The target was a Helicase/UvrB N-terminal domain-containing protein from Actinomycetota, possibly a single domain of it. The site was a mostly helical surface near the end of the chain, where exposed hydrophobic side chains lay among charged and polar ones.

Target sequence: MSLIAIDGRAGAGKTTLAASIFEELSAENTVAVIHMDDLYDGWENALSERLTQTLESIVKSHQNKVSFEIDIFNWQSMSFDSKRVMHPVDILILEGVGAGQKVVRDAGATLYWLDIDAEVGIQRVLNRDGNQIALQMKQWQIAQEIHFLRDKTRENAEHIQSSPA

The starting design was a 63-residue minibinder: MINWGNLTTEELIKILKEMLEAKESGDTEKYNELFEELKKVFEKTPGPDGPSDIQIIREYFAQ

Backbone model:
Amino acid sequence: MSLIAIDGRAGAGKTTLAASIFEELSAENTVAVIHMDDLYDGWENALSERLTQTLESIVKSHQNKVSFEIDIFNWQSMSFDSKRVMHPVDILILEGVGAGQKVVRDAGATLYWLDIDAEVGIQRVLNRDGNQIALQMKQWQIAQEIHFLRDKTRENAEHIQSSPA
Amino acid sequence: MINWGNLTTEELIKILKEMLEAKESGDTEKYNELFEELKKVFEKTPGPDGPSDIQIIREYFAQ
């Protein structure tokens, strides 16, 4: 059972890298991807102890080869209103801000960090999702930076890659 | 461009790093000094962003 974490600032291309790794490894393995966006309790509570505890449970279940259930956040209703059943797989990929935090690294994850300048990442998100989320993105950027500074996520990555253009 | 008052995104991140370092080393005076500087910057920011940003920063550092 292998565990891969893909982390980095919003706008760095983490989801695209996760999809590429998923496709490459699925030829020889069973592979699943869990996106942190599904696990956040909204904007303000995304990088909370709840996420850390959820990730701890996920990695333990993966390593023990047992099925588990995760609550899925619905960004339209702003609530956890559905569930996803996860069956054991050979390789679990966790992607998103917070995916590479200490509890996941301590479980033996291979951590990929996608490097991007903060302002470049911000502009990519606003270009993709529209300027109407500028307030939410401002708050999210503050949350990300404090999280990464406290957790030392980048400093503990096995692989640091430049964000693709 | 996100509005951090008269700070660039890089300058904001640097101040956040210095505040964390001060808090971890127990340098309460340095932490409070840096927080008060941010507070003054965001108080000068027009619109609804300033007070909300300071409250979010305070909450994250209280954890």

The binder's opening loop lay against target Glu119, Ile122 and Lys138, while its first and third helices covered a hydrophobic strip formed by target Ile142, Ile146 and Leu149. All structures and binding changes described here were computed by a model, and none was measured.

## Design 1

The binder was altered by Ile57Val and Phe61Asn in helix 3, where Ile57 had rested on target Ile142 and Phe61 on Ile146. Its predicted grip on the target was greatly loosened. Val57 shifted to target Ile146, which Asn61 hardly reached. New contacts from binder Phe42 and Thr45 apparently could not offset the lost hydrophobic cover, though this design alone could not separate the two replacements.

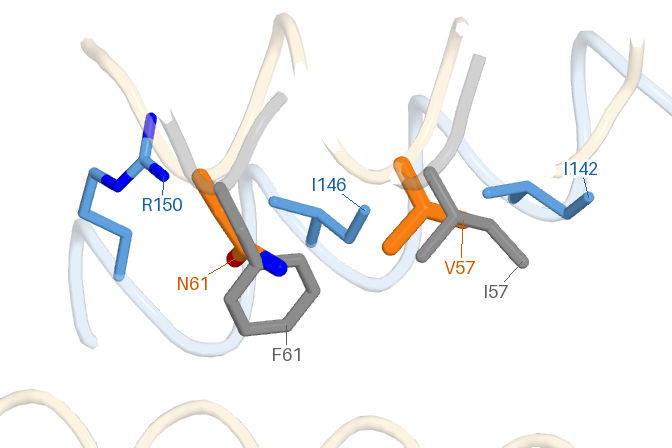
Phe61Asn and Ile57Val, with old side chains in gray, new ones in orange, and target Ile142, Ile146 and Arg150 in blue. Dashes in these pictures mark polar contacts in a single prediction; the discussion ignores those that don't recur across predictions.

## Design 2

Ile57Val alone shortened a side chain that lay against target Ile142. According to the prediction, this variant bound about as well as the starting design, which was retained. Valine still reached Ile142, joined by binder Phe42. This suggested that the previous loss had depended on Phe61Asn.

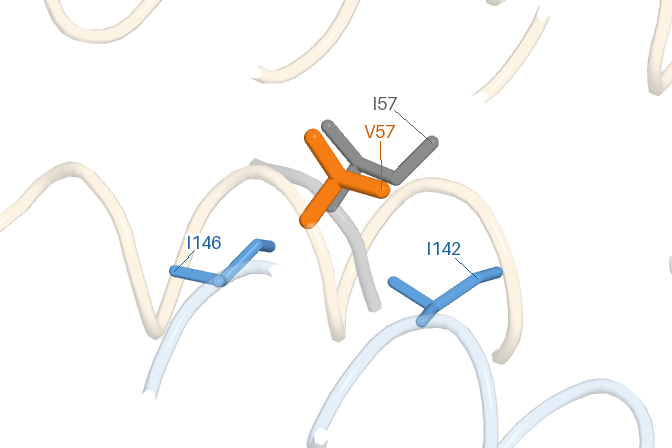
Ile57Val beside target Ile142 and Ile146.

## Design 3

In the opening loop, Ile2 touched target Ile122, Met137 and Lys138. Ile2Ala was evaluated for its effect on binding, and the prediction was unfavorable. Alanine made no consistent contact, probably because its methyl group was too small to fill the space and offered no polar interaction instead.

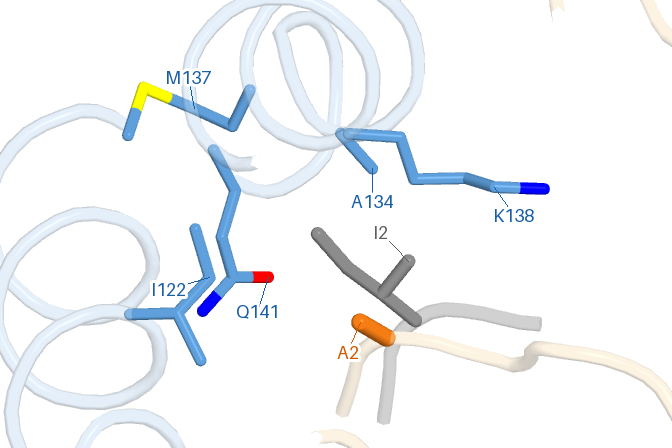
Ile2Ala with target Ile122, Met137 and Lys138.

## Design 4

Ile2Arg changed the same loop residue, while Ile13Met changed a helix 1 residue lying against target Glu145. Swapped into the starting design, the pair severely impaired predicted binding. The binder could not be placed reliably on the target, so there were no contacts from which to explain the loss.

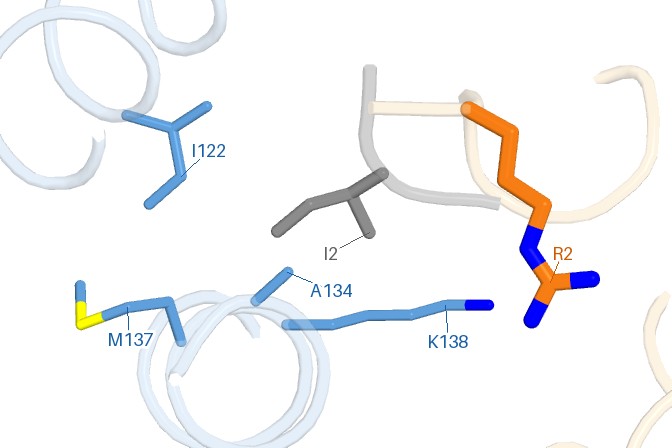
Ile2Arg with target Ile122, Ala134, Met137 and Lys138.

## Design 5

The binder was altered by Ile2Thr, beside target Ile122, Met137 and Lys138, and by Glu29Ala, at a helix 2 position with no stable target contact. Its modelled grip was tightened, and both replacements were carried forward. Thr2 still touched target Lys138 and now hydrogen-bonded to Glu119 through both backbone and side chain, while Ala29 stayed off the interface. A hydroxyl suits a carboxylate, so Thr2 was the likelier cause, although this design did not isolate it.

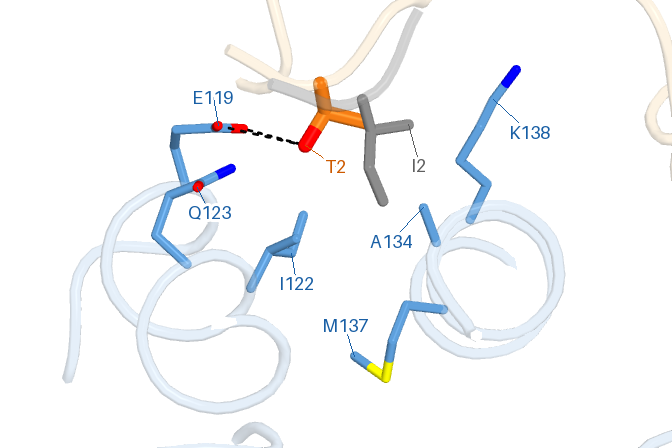
Ile2Thr with target Glu119, Ile122 and Lys138.

## Design 6

Thr9Leu replaced a helix 1 residue that touched target Ala118 and hydrogen-bonded to Glu119. According to the prediction, the variant bound far worse than the best design so far. Leucine touched both residues and target Gln141, but its side chain could not hydrogen-bond, and binder Thr2 also lost its backbone bond to Glu119. The acidic side chain seemed to need a polar partner here.

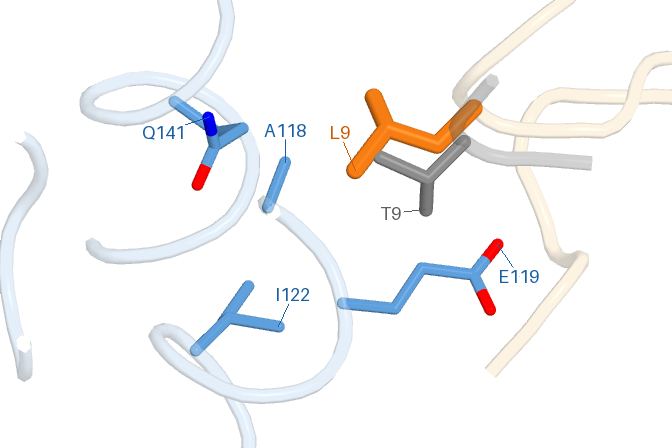
Thr9Leu among target Ala118, Glu119, Ile122 and Gln141.

## Design 7

Leu16, in helix 1, sat against target Ile146. Leu16Met was evaluated, and its computed effect on binding was strongly unfavorable. Methionine kept that contact, while binder Thr2 slipped off target Lys138. The contacts hardly explained so large a loss, though a flexible chain may have fitted less snugly than branched leucine.

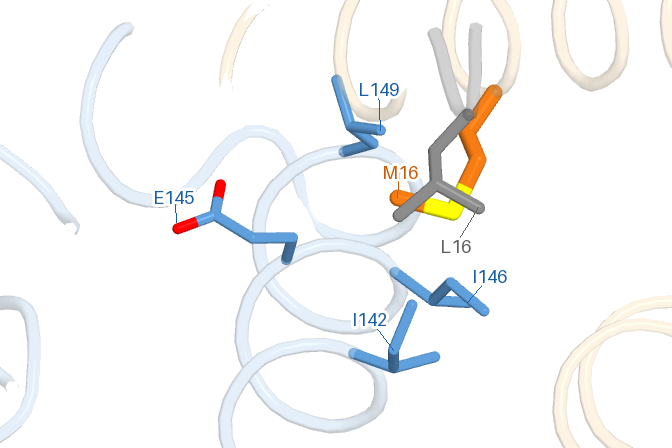
Leu16Met facing target Ile142, Glu145, Ile146 and Leu149.

## Design 8

Leu16Tyr and Tyr60Leu changed two residues touching target Ile146; Tyr60, in helix 3, also met Ala143 and made a backbone hydrogen bond to Arg150. Swapped into the best design so far, they sharply impaired predicted binding. Both kept those contacts and reached target Ile142, yet binder Met1 and Thr2 lost some of their hold on Glu119 and Lys138. Repacking the helices may have displaced the loop.

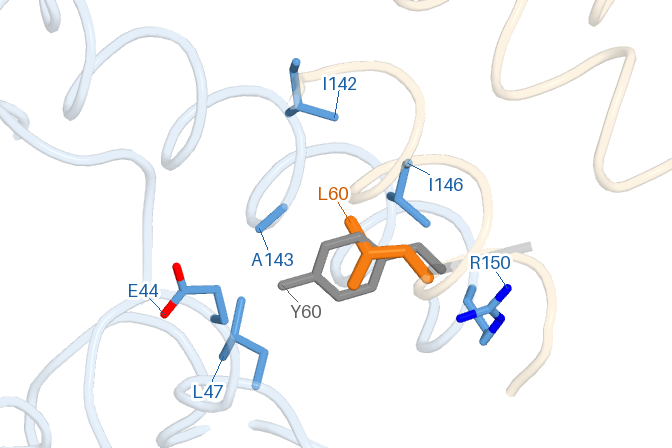
Tyr60Leu with target Ile142, Ala143, Ile146 and Arg150.

## Design 9

The binder's loop was altered by Thr2Ile and Trp4Phe, where Thr2 had bonded to target Glu119 and Trp4 had covered Lys138 and Ile142. Its predicted grip was loosened greatly. Phe4 kept the same partners, but Ile2 turned to target Ile122, Leu126 and Ala134, and binder Met1 left Glu119. Losing the Glu119 hydrogen bonds was a plausible cause, though the smaller ring could have contributed.

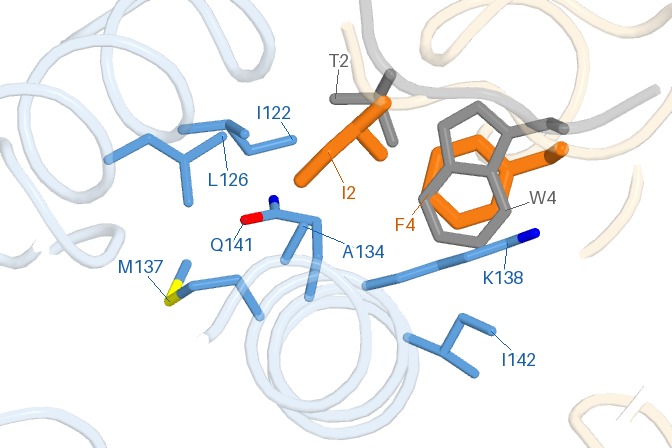
Thr2Ile and Trp4Phe with target Ile122, Leu126, Lys138 and Ile142.

## Design 10

Asn3Tyr changed a loop residue with a backbone hydrogen bond to target Lys138, and Phe61Leu removed a ring from target Ile146. The variant was predicted to bind worse than the best design so far. Both contacts survived, and Leu61 added a backbone bond to target Arg150, but binder Leu16 and Asp53 came away from Ile146 and Ile142. Poorer cover of the hydrophobic strip may have outweighed the gains.

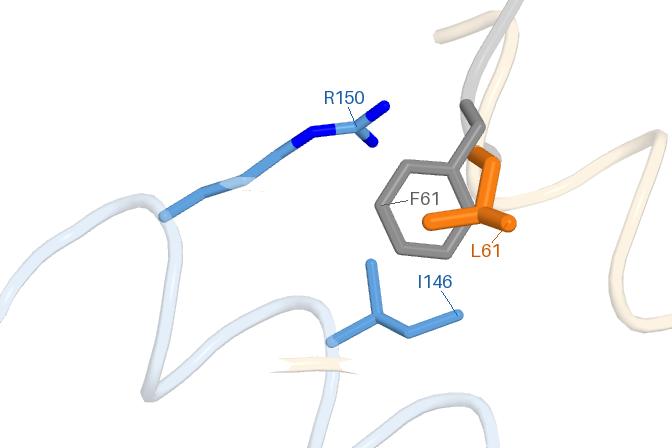
Phe61Leu beside target Ile146 and Arg150.

## Design 11

Asp53, in helix 3, formed a salt bridge with target Lys138 and touched Ile142. Asp53Gln was evaluated for its effect on binding, and the prediction was favorable, so it was kept. Gln53 gave up the salt bridge but stayed on Ile142, and binder Ser52 gained a hydrogen bond to target Gln139. A neutral amide was perhaps easier than a charge to bury beside isoleucine.

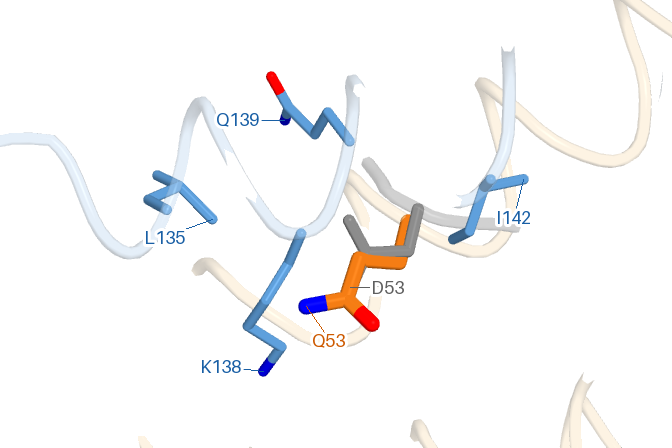
Asp53Gln with target Leu135, Lys138, Gln139 and Ile142.

## Design 12

Asn3Arg and Trp4Phe changed neighboring loop residues, the first backbone-bonded to target Lys138 and the second lying over Lys138 and Ile142. Introduced into the best design so far, they impaired modelled binding. Those contacts persisted and others appeared, including Phe4 against target Gln141, so the loss had no clear structural explanation. A smaller ring or a positive charge near Lys138 could each have been responsible.

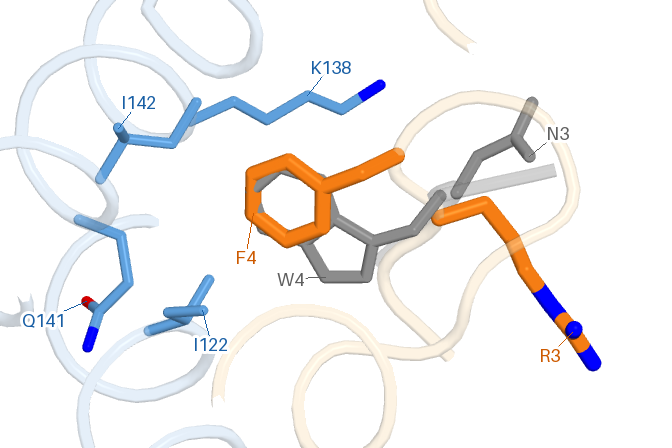
Trp4Phe and Asn3Arg with target Ile122, Lys138, Gln141 and Ile142.

## Design 13

The binder was altered by Thr2Ile alone, restoring the original residue where threonine had bonded to target Glu119. Its computed grip became much looser. Isoleucine lay against target Ile122, Ala134 and Lys138 without bonding to Glu119, and binder Thr9 lost touch with Ala118. This single replacement supported the inference that hydrogen bonding mattered more at position 2 than hydrophobic bulk.

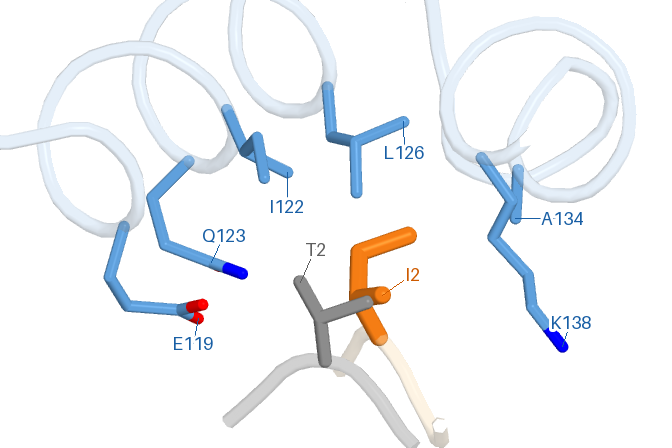
Thr2Ile with target Glu119, Ile122, Ala134 and Lys138.

## Design 14

Glu10Ile removed a negative charge in helix 1 that sat close to the likewise negative target Asp117. According to the prediction, the variant bound far worse than the best design so far. No dependable bound arrangement emerged, leaving the cause unknown. Removing an apparent repulsion was not enough to make this a useful replacement.

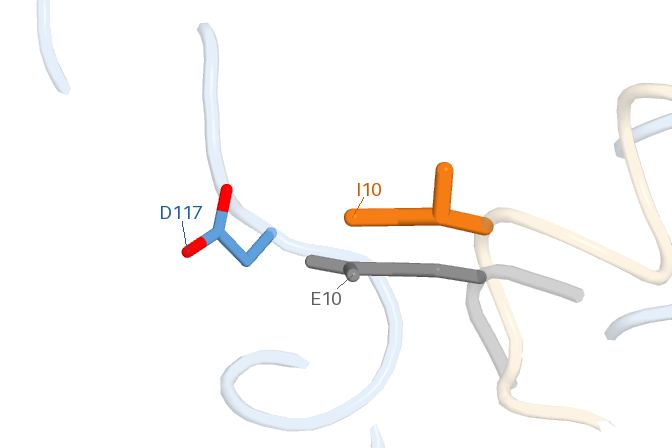
Glu10Ile near target Asp117.

## Design 15

Met1, at the binder's tip, leaned on target Glu119. Met1Tyr was evaluated, and the predicted effect on binding was strongly unfavorable. Tyrosine found no lasting contact, binder Thr2 lost its backbone bond to Glu119 and its contact with Lys138, and Thr9 left Ala118. The rigid ring seemed to unsettle this whole end of the binder.

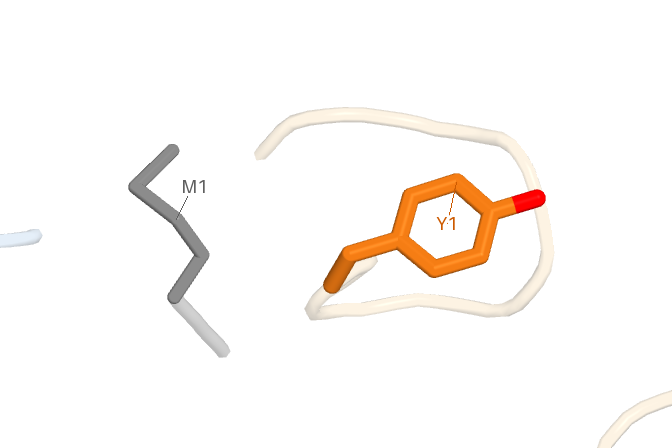
Met1Tyr, with the old binder laid onto the new pose and no target residue close enough to draw.

## Design 16

Asn3Phe changed the loop residue backbone-bonded to target Lys138, and Lys17Leu a helix 1 residue resting on target Leu149. Swapped into the best design so far, they greatly impaired expected binding. Both contacts remained, and Phe3 spread onto target Ile122 and Met137, but binder Met1 and Thr2 let go of Glu119. The loop may again have traded polar anchoring for hydrophobic contact, although neither replacement was tested alone.

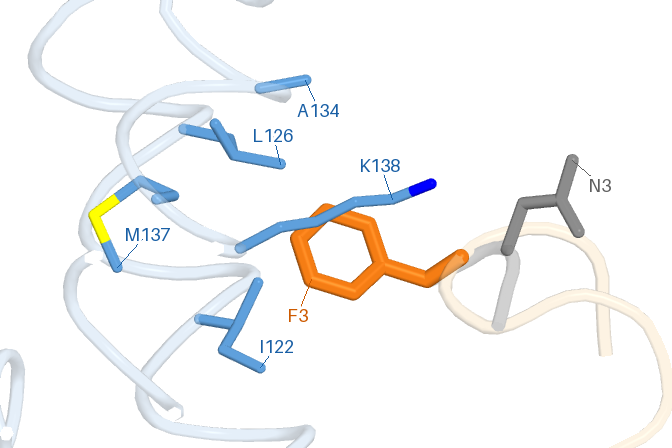
Asn3Phe with target Ile122, Met137 and Lys138.

## Design 17

The binder was altered by Leu20Val, where helix 1 met target Leu149 and Arg150. Its predicted grip was tightened, and the replacement was carried forward. Valine kept both contacts, binder Glu24 gained a salt bridge to target Lys152, and binder Tyr60 hydrogen-bonded to the backbone of target Leu47. Binder Glu10 also no longer crowded Asp117. The shorter side chain probably let the binder settle into a better position.

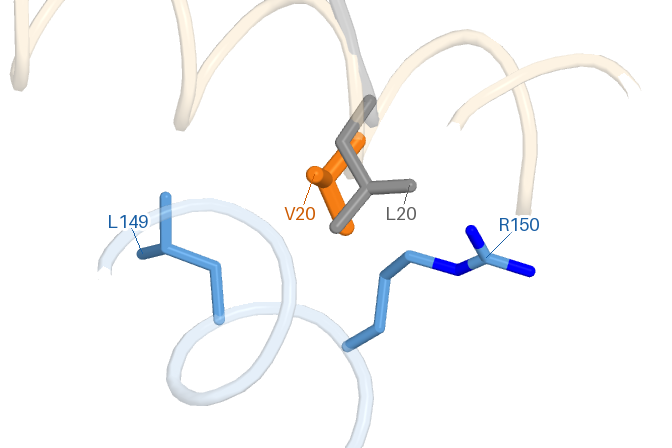
Leu20Val against target Leu149 and Arg150.

## Design 18

Leu12Phe enlarged a helix 1 residue that only grazed target Ile142, and Ile57Leu reshaped one that rested on it. The model had this variant binding worse than the best design so far. Phe12 reached Ile142, but Leu57 merely brushed the strip, binder Val20 lost target Arg150, and Tyr60 lost target Leu47. Either replacement might have nudged the helices out of position.

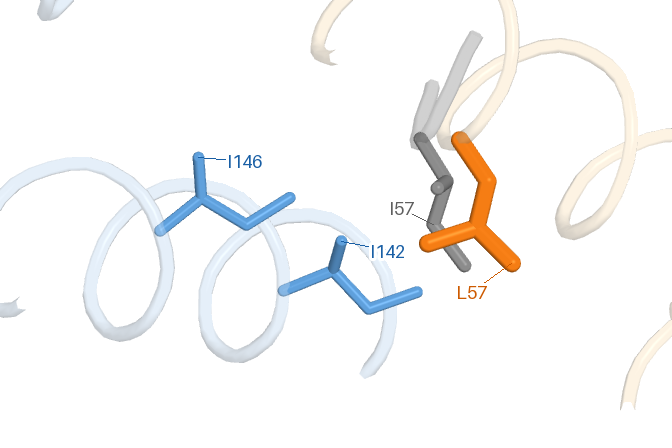
Ile57Leu beside target Ile142 and Ile146.

## Design 19

In helix 3, Ile56 touched target Gln139 and Ile142, while Glu59 had no regular partner. Ile56Thr and Glu59Lys were evaluated together, and the binding prediction was favorable, so both were kept. Thr56 stayed on Ile142, binder Ser52 settled against Gln139, and Lys59 hydrogen-bonded to target Asn45 and the backbone of target Glu44. Lysine plausibly suited that acidic loop better than glutamate, but its contribution could not be separated from threonine's.

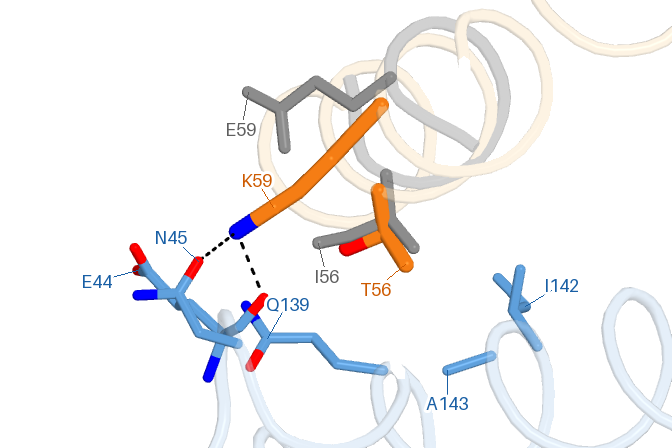
Ile56Thr and Glu59Lys with target Glu44, Asn45, Gln139 and Ile142.

## What the predictions favored

Design 19 was the best overall, carrying Ile2Thr, Leu20Val, Glu29Ala, Asp53Gln, Ile56Thr and Glu59Lys. It was predicted to bind far better than the starting design, and its interface was modelled with confidence.

Final sequence: MTNWGNLTTEELIKILKEMVEAKESGDTAKYNELFEELKKVFEKTPGPDGPSQIQTIRKYFAQ

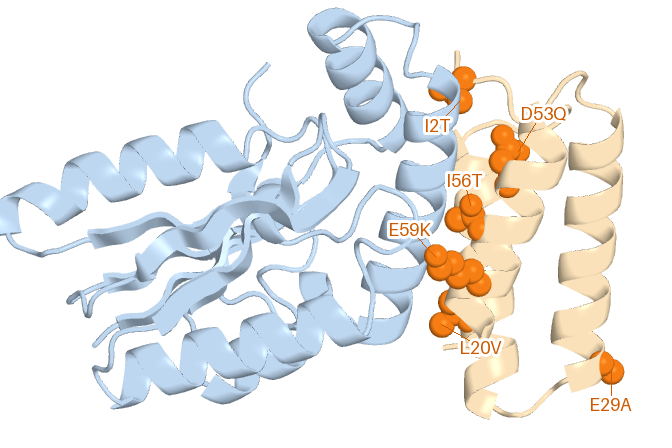
The final complex, with the target pale blue, the binder pale orange, and side chains that differ from the start as orange spheres.

The predictions favored a hydrophobic center with polar anchors around it. At target Glu119, they preferred small hydroxyl-bearing side chains, binder Thr2 and Thr9, supported by Met1. Nearby, binder Asn3 and Trp4 held target Lys138, though they were only ever replaced alongside another residue.

Over target Ile142 and Ile146, the favored cover came from aliphatic Leu16 and Ile57 and aromatic Tyr60 and Phe61, with valine tolerated at 57. Beside them, neutral glutamine suited position 53 and compact valine position 20. At the rim, the best design placed binder Glu24 against target Lys152 and binder Lys59 against the target's Glu44 loop.

The predictions argued against hydrophobic replacements at binder positions 2, 9 and 10, tyrosine at 1, methionine at 16 and, less certainly, smaller residues in place of the aromatics at 4, 60 and 61. Above all, they disfavored gaining hydrophobic contact at the cost of the hydrogen bonds to target Glu119.